Tuning a nanobody against a Wallemia ubiquitin-like protein

The target is a ubiquitin-like domain-containing protein from Wallemia, possibly just one domain of it: MAENSETNANDGKVNLKVAYSQGGSEDEIQFSVKPTTKLGKIFAAFCQRTGQDPATVRFTFNGDRLEADDTVKQHEIEDDDQIQAHVAQIGGQ

The starting nanobody, numbered sequentially along its chain: QVQLVESGGGLVQAGGSLRLSCAASGAGFSLLVMTWFRQAPGKEREFVAAVSPSGDVETYLPSVKGRFTISRDNAKNTVYLQMSSLKPEDTAVYYCGGRDPGRGGGASDIQYWGQGTQVTVSS

Predicted starting complex, target first:
Amino acid sequence: MAENSETNANDGKVNLKVAYSQGGSEDEIQFSVKPTTKLGKIFAAFCQRTGQDPATVRFTFNGDRLEADDTVKQHEIEDDDQIQAHVAQIGGQ
Amino acid sequence: QVQLVESGGGLVQAGGSLRLSCAASGAGFSLLVMTWFRQAPGKEREFVAAVSPSGDVETYLPSVKGRFTISRDNAKNTVYLQMSSLKPEDTAVYYCGGRDPGRGGGASDIQYWGQGTQVTVSS
């Protein structure tokens, strides 16, 4: 309703965010990708940005677990949708 | 090996727009993740945006969502930052950076830096 095709700077790209909590802080990273982009590329970029080990992070959308070989389109992720990153807590007190 | 030169900064009123360019020379531009960072006086260098070598993944600082767009033209060895709806908080020196795709995305992971271009947003 509030969205129209002219709000995308590059036709065919999806603007999504990946949110995560670490140490009691809430944070997010904004992504712009094609619907055919494999989620693994988003996961890798997230881990590079946040300094996280890819093996320690799980990603979900609307409660469904996401896999690296899935695509944005496959999960019907649309503009302003949020992927949740579940970051393992490492280290001591 | 890769040298980066930013341009397009300046003084602009709040609500205005600017387009920054970062021209690369040397070999290997198309293999790099290209980034923009910014540094306001007295603050640490802050990530703004990144674009993958092929251009298919763009990543943004949340506070610039919907206002800034990173893009690249590999034929021209140039990366751009289109800035709109500028706010006084966007005032900073903007730096273009490049890194191999396998590296982390922090400022310490950037292999090539430009000299920076000043953006000043007046209220």
């Amino acid at each position: 309703m509030a969205e129209n095709s002219e709000t995308n700077a590059n036709d065919g790209k999806v603007n999504l965010k990946v949110a995560y909590s670490q140490g009691g802080s809430e944070d997010e990273i904004q992504f712009s990708v094609k619907p055919t982009t494999k989620l693994g590329k988003i996961f890798a970029a997230f881990c590079q940005r946040t300094g996280q080990d890819p093996a320690t992070v799980r990603f979900t959308f609307n409660g469904d677990r996401l896999e690296a070989d899935d695509t944005v389109k496959q999960h019907e992720i649309e503009d302003d949708d949020q992927i949740q990153a579940h970051v393992a807590q490492i280290g001591g007190q | 090996q890769v040298q980066l030169v930013e341009s397009g900064g300046g003084l602009v009123q709040a609500g205005g727009s600017l387009r920054l360019s970062c021209a690369a020379s040397g070999a290997g531009f198309s293999l790099l993740v290209m980034t923009w960072f910014r540094q306001a006086p007295g603050k640490e260098r802050e990530f703004v945006a990144a674009v993958s070598p092929s251009g298919d993944v763009e990543t943004y600082l949340p506070s610039v969502k919907g206002r800034f767009t990173i893009s690249r033209d590999n034929a021209k060895n140039t990366v751009y930052l289109q800035m709109s709806s500028l706010k006084p908080e966007d005032t900073a020196v903007y730096y273009c950076g490049g890194r191999d795709p396998g590296r982390g995305g922090g400022a310490s992971d950037i292999q090539y830096w430009g000299q920076g271009t000043q953006v000043t947003v007046s209220s």

Every structure and change in binding described here is computed, and none has been measured.

The first mutant is G105A, in the nanobody's CDR3, where the glycine backbone hydrogen-bonds to target Q48 and R49. It is predicted to improve binding and becomes the parent sequence. Alanine keeps the bond to Q48, loses the one to R49, and packs against both. Its methyl group probably adds a little contact with this target helix while steadying the loop.

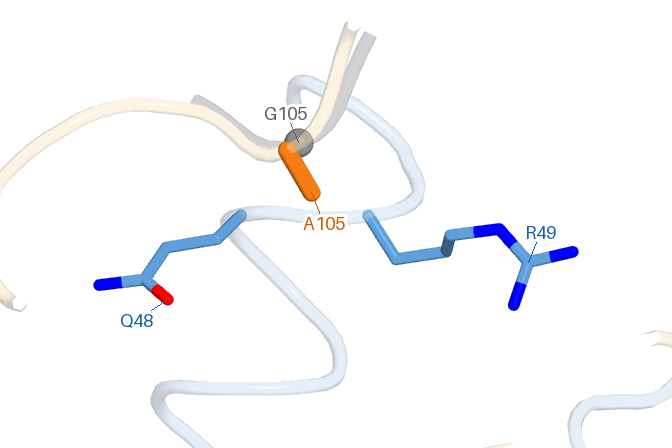
G105A beside target Q48 and R49, with the old side chain in gray, the new one in orange and target residues in blue. Throughout, dashed lines are the polar contacts of just the one model drawn; the text follows the consensus of the predictions, so the two can differ.

Next, D100S, G104R and A105M change CDR3 together. D100 has no lasting target contact, G104 grazes target Q48, and A105 rests on Q48 and R49. Computed binding goes down sharply. The model cannot place the nanobody reliably, so no single mutation can be blamed.

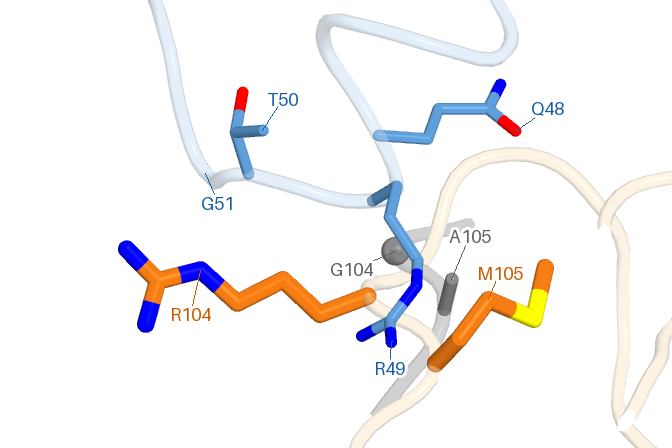
A105M and G104R with target Q48, R49, T50 and G51.

Another mutant pairs A105M with G102S, replacing the same alanine and a glycine that brushes target Q48. It is far inferior by the score. Methionine packs against target A45, Q48 and R49, but its backbone bond to Q48 is gone, and S102 makes no steady contact. The extra packing may come at the expense of the loop's fit.

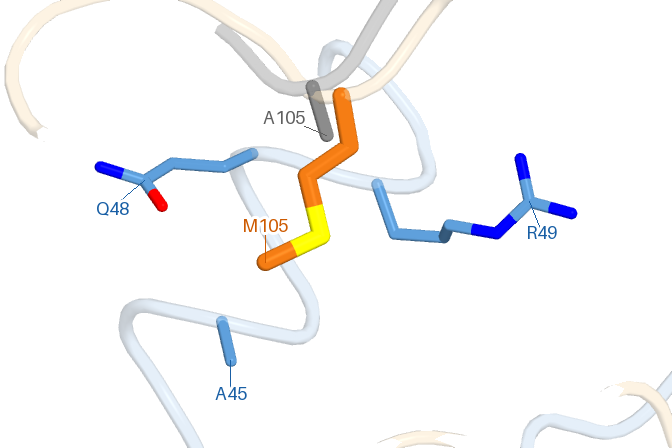
A105M with target A45, Q48 and R49.

R99K swaps a CDR3 arginine that hydrogen-bonds to target Q48 for lysine. The result is a large predicted loss, with no dependable binding geometry. Keeping the positive charge is apparently not enough.

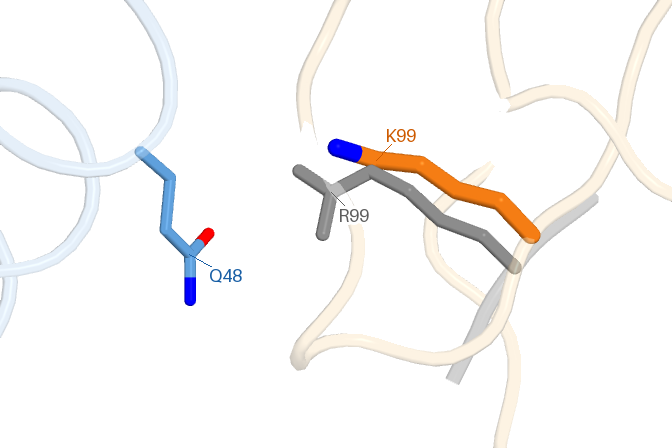
R99K near target Q48.

V33I, S54G and A105G span all three CDRs. The nanobody's V33 has no stable contact, S54 skims target K41, and A105 lies on the helix. This mutant is much less likely to bind, by the model. I33 only grazes target Q48, G54 loses touch, and G105 gives up the packing and the backbone bond. Hydrogen bonds from G55 to target K13 and from R99 to Q48 also vanish. Undoing the earlier alanine plausibly contributes.

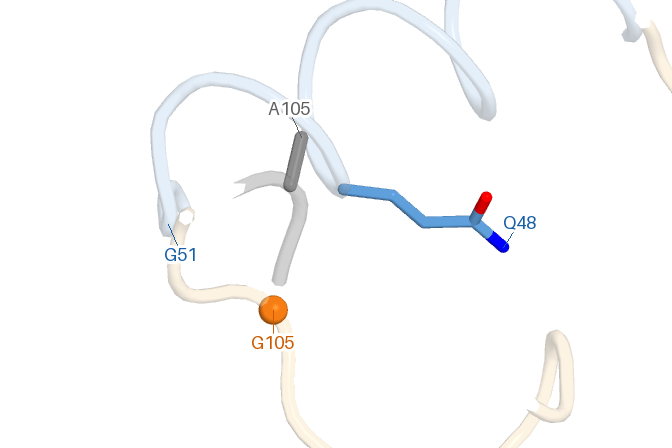
A105G with target Q48 and G51, the old binder overlaid on the new pose.

E58D comes with A105P, another replacement for the helix-facing alanine. E58, in CDR2, forms a salt bridge with target K13 and pairs its backbone with target S32. The combination is predicted to impair binding severely, and its placement is uncertain. Aspartate has a shorter reach, while proline restricts the backbone and cannot donate a hydrogen bond, so either could be responsible.

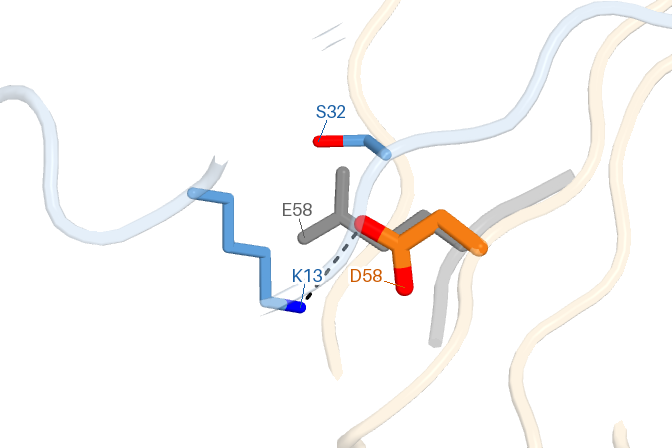
E58D with target K13 and S32.

Then come D56G, P101Y and G102R. D56 in CDR2 makes a salt bridge with target K41, the P101 backbone bonds to target Q48, and G102 lightly touches it. Computed binding falls steeply, and no convincing complex emerges. Removing the acid and crowding CDR3 are both possible causes.

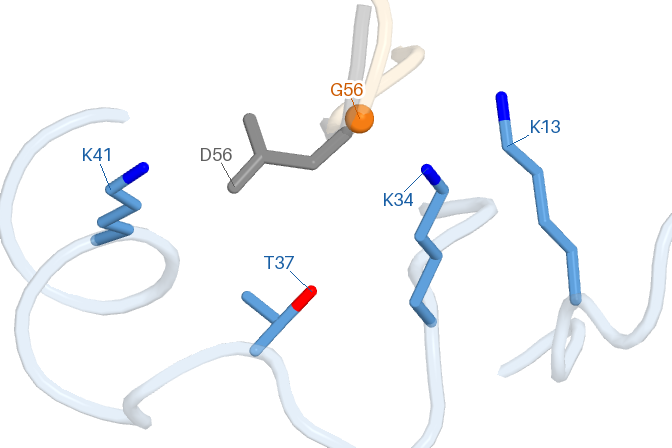
D56G with target K13, K34, T37 and K41, the mutant overlaid on the earlier pose.

G55S and D56Q alter the glycine whose backbone bonds to target K13 and the aspartate paired with target K41. By the score, this mutant is greatly inferior. There is no trustworthy structure to inspect, but neutral glutamine cannot form the salt bridge, and serine may strain a turn suited to glycine.

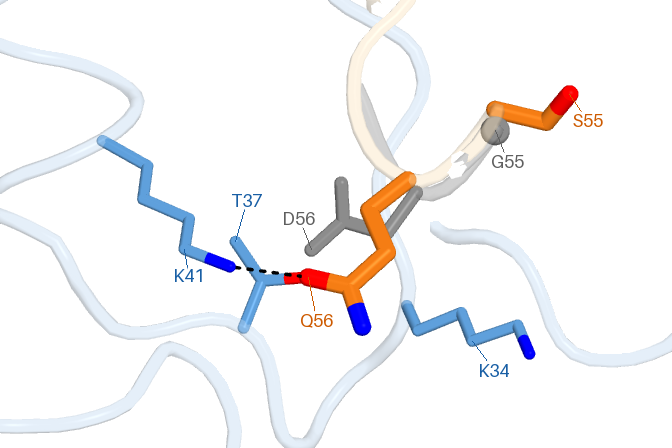
D56Q and G55S with target K34, T37 and K41.

A105M now appears alone, replacing the methyl group against target Q48 and R49 with a long, flexible side chain. The predicted loss is large, and the model finds no clear docking position. In this parent sequence, methionine by itself is enough to do the damage, perhaps because the loop cannot accommodate it.

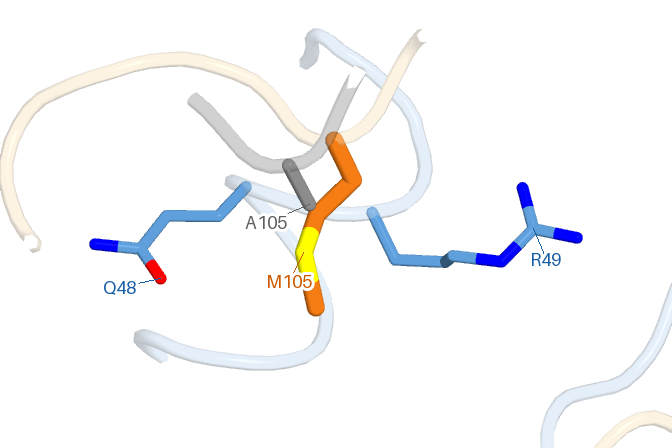
A105M with target Q48 and R49.

S54A and D100G replace a serine at the edge of target K41 and an aspartate with no steady contact. Computed binding goes down. Neither new residue holds on to the target, and the G55 bond to target K13 disappears. The contacts explain little, though an extra glycine might loosen CDR3.

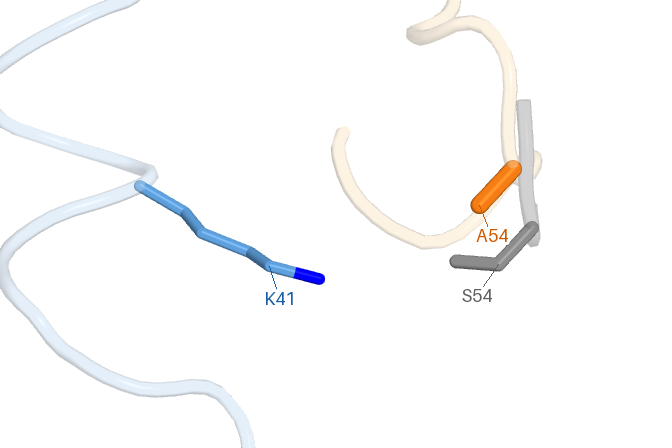
S54A near target K41.

R99L and I110M exchange the arginine bonded to target Q48 and a CDR3 isoleucine with no regular target contact. This mutant is superior by the score, and both mutations enter the parent sequence. L99 just brushes Q48, and M110 stays clear of the target. The backbone bond to Q48 shifts from P101 to D100, A105 now only grazes Q48, and G55 loses its bond to target K13. CDR3 seems to settle differently, though neither mutation can be credited alone. The arginine's hydrogen bond is evidently dispensable here, so its loss hardly explains the lysine result.

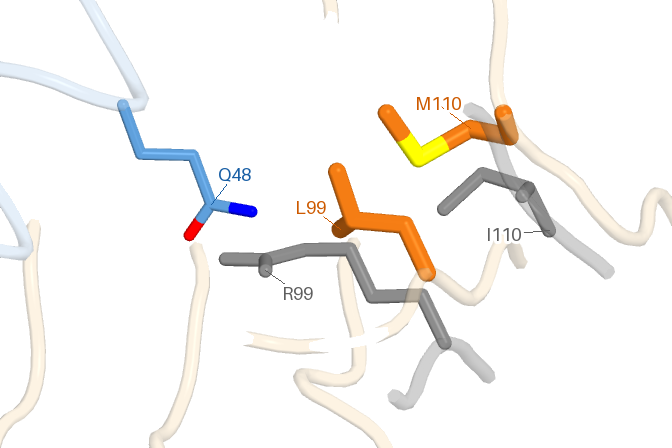
R99L and I110M with target Q48.

A50I, V57I and E58Y all fall in CDR2. A50 makes no steady contact, V57 nestles against target F31, V33 and K41, and E58 engages target K13 and S32. A large predicted loss follows, with the nanobody's position unresolved. Three bulkier residues may overfill the site, and tyrosine gives up the salt bridge.

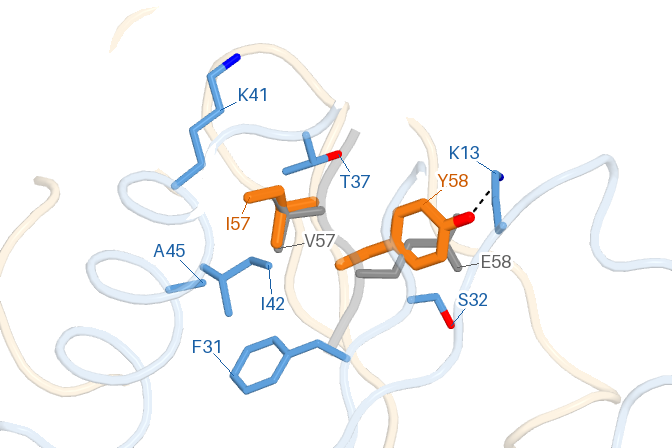
V57I and E58Y with target K13, F31, S32, T37, K41, I42 and A45.

V57A, L99V and D100T shrink that same valine and change two residues at target Q48, one grazing it and one bonded through its backbone. The model finds this mutant far less likely to bind and offers no reliable arrangement. Alanine could leave a gap over the target's hydrophobic F31 and V33, although the CDR3 mutations may matter too.

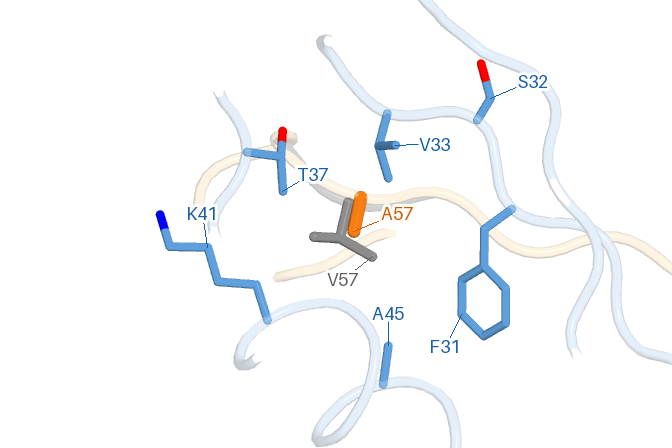
V57A with target F31, S32, V33, T37, K41 and A45.

E58L, L99T and D100T replace the partner of target K13 and the same two neighbors of Q48. Computed binding drops a long way. L58 still pairs with target S32, T99 still skims Q48, and T100 keeps the backbone bond. What goes is the K13 salt bridge, along with T59's packing on target I29. This suggests that the charge at 58 matters beyond the backbone pairing, though it is not tested alone.

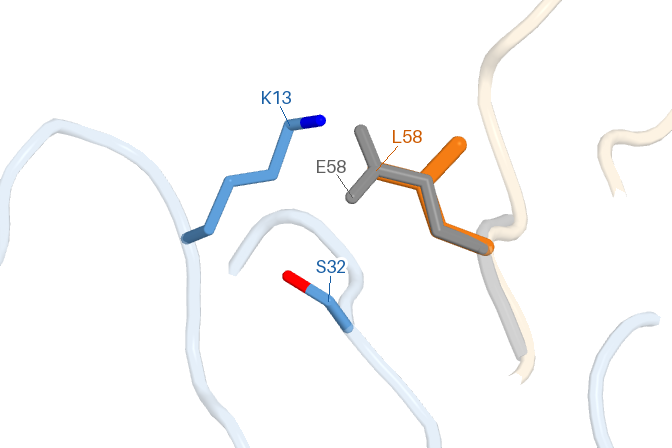
E58L with target K13 and S32.

S54Y, P101R and A105F put large side chains where the parent sequence only brushes the target, at K41 for the serine and Q48 for the other two. They are predicted to impair binding greatly. No well-defined complex results, possibly because these lightly touching positions lack room for so much bulk at once.

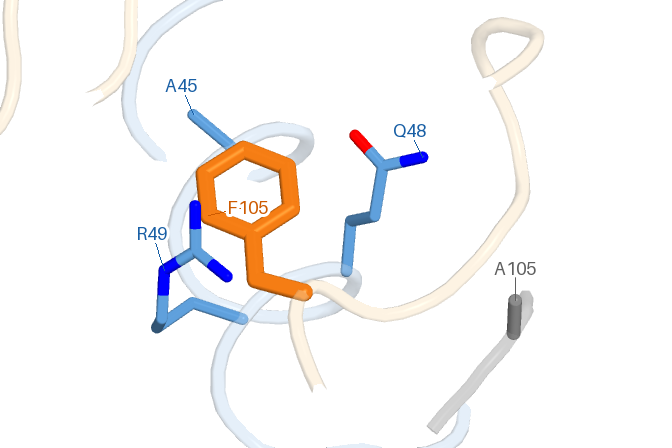
A105F with target A45, Q48 and R49, the mutant overlaid on the earlier pose.

T59I joins L99Q and A105Q. T59 in CDR2 lies against target I29 and F31, while the other two barely reach target Q48. The mutant is inferior by the score. I59 keeps F31 but trades I29 for target A45, and framework K65 picks up target N15. Q105 packs on the helix and bonds to the Q48 backbone, but D100 loses its bond there and Q99 remains marginal. The contacts are mostly reshuffled and point to no clear cause.

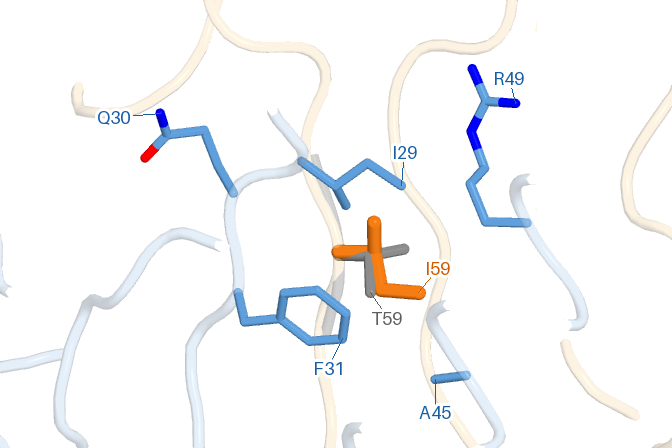
T59I with target I29, Q30, F31, A45 and R49.

S52N, G104R and A105M replace a CDR2 serine and a CDR3 glycine, neither in steady contact, and the alanine grazing target Q48. Computed binding goes up, and all three are kept. M105 packs on Q48 and R49 and restores the backbone bond to Q48, while R104 reaches target G51. N52 only skims target K41, but nearby S54 now hydrogen-bonds to it, and D56 gains target K34 and T37. Framework contacts from P62 to target Q30 and from K65 to target D80 are lost. R104 and M105 were part of a large predicted loss earlier, so their value seems to depend on context, perhaps N52, the retained D100, or a loop reshaped by L99 and M110.

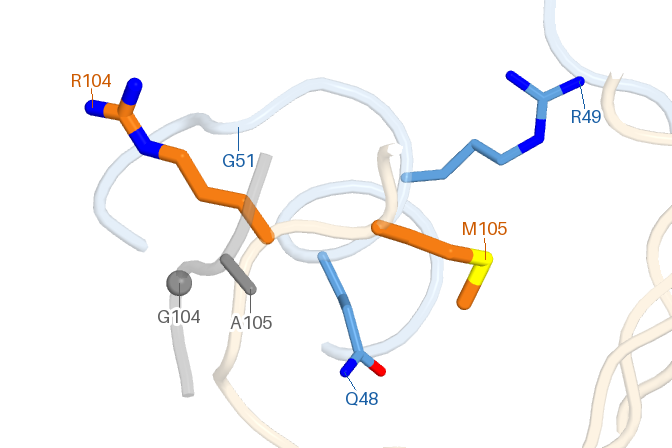
A105M and G104R with target Q48, R49 and G51, the old binder overlaid on the new pose.

That mutant is the best design overall, far superior to the start by the score and with a confidently modelled interface. It carries S52N, R99L, G104R, A105M and I110M: QVQLVESGGGLVQAGGSLRLSCAASGAGFSLLVMTWFRQAPGKEREFVAAVNPSGDVETYLPSVKGRFTISRDNAKNTVYLQMSSLKPEDTAVYYCGGLDPGRRMGASDMQYWGQGTQVTVSS

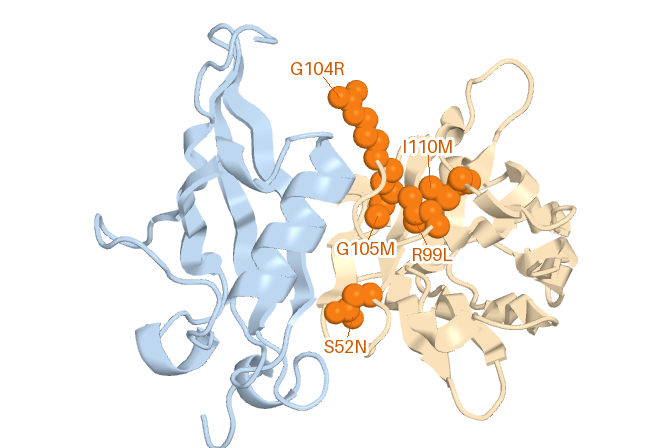
The final complex, with the target in pale blue, the nanobody in pale orange and side chains that differ from the start as orange spheres.

The predictions favor a binder that lies along the target's strand, with the backbones of E58 and Y60 pairing with target S32 and Q30. They favor compact side chains, V57 and T59, over the hydrophobic patch of target I29, F31 and V33, and acids at 56 and 58 facing target K41 and K13. Every mutant that changes one of positions 56 to 59 scores lower, though always with other mutations present.

At the target's helix, the predictions favor CDR3 backbone hydrogen bonds to Q48, made by D100, R103 and M105 in the best design, with framework F47 against R49. Position 105 benefits from a nonpolar side chain on Q48 and R49: alanine in the original loop, and methionine only with the right companions. They argue against removing the CDR2 acids, resizing V57, putting lysine at 99, or assuming that a bulky CDR3 residue that fits one parent sequence will fit another.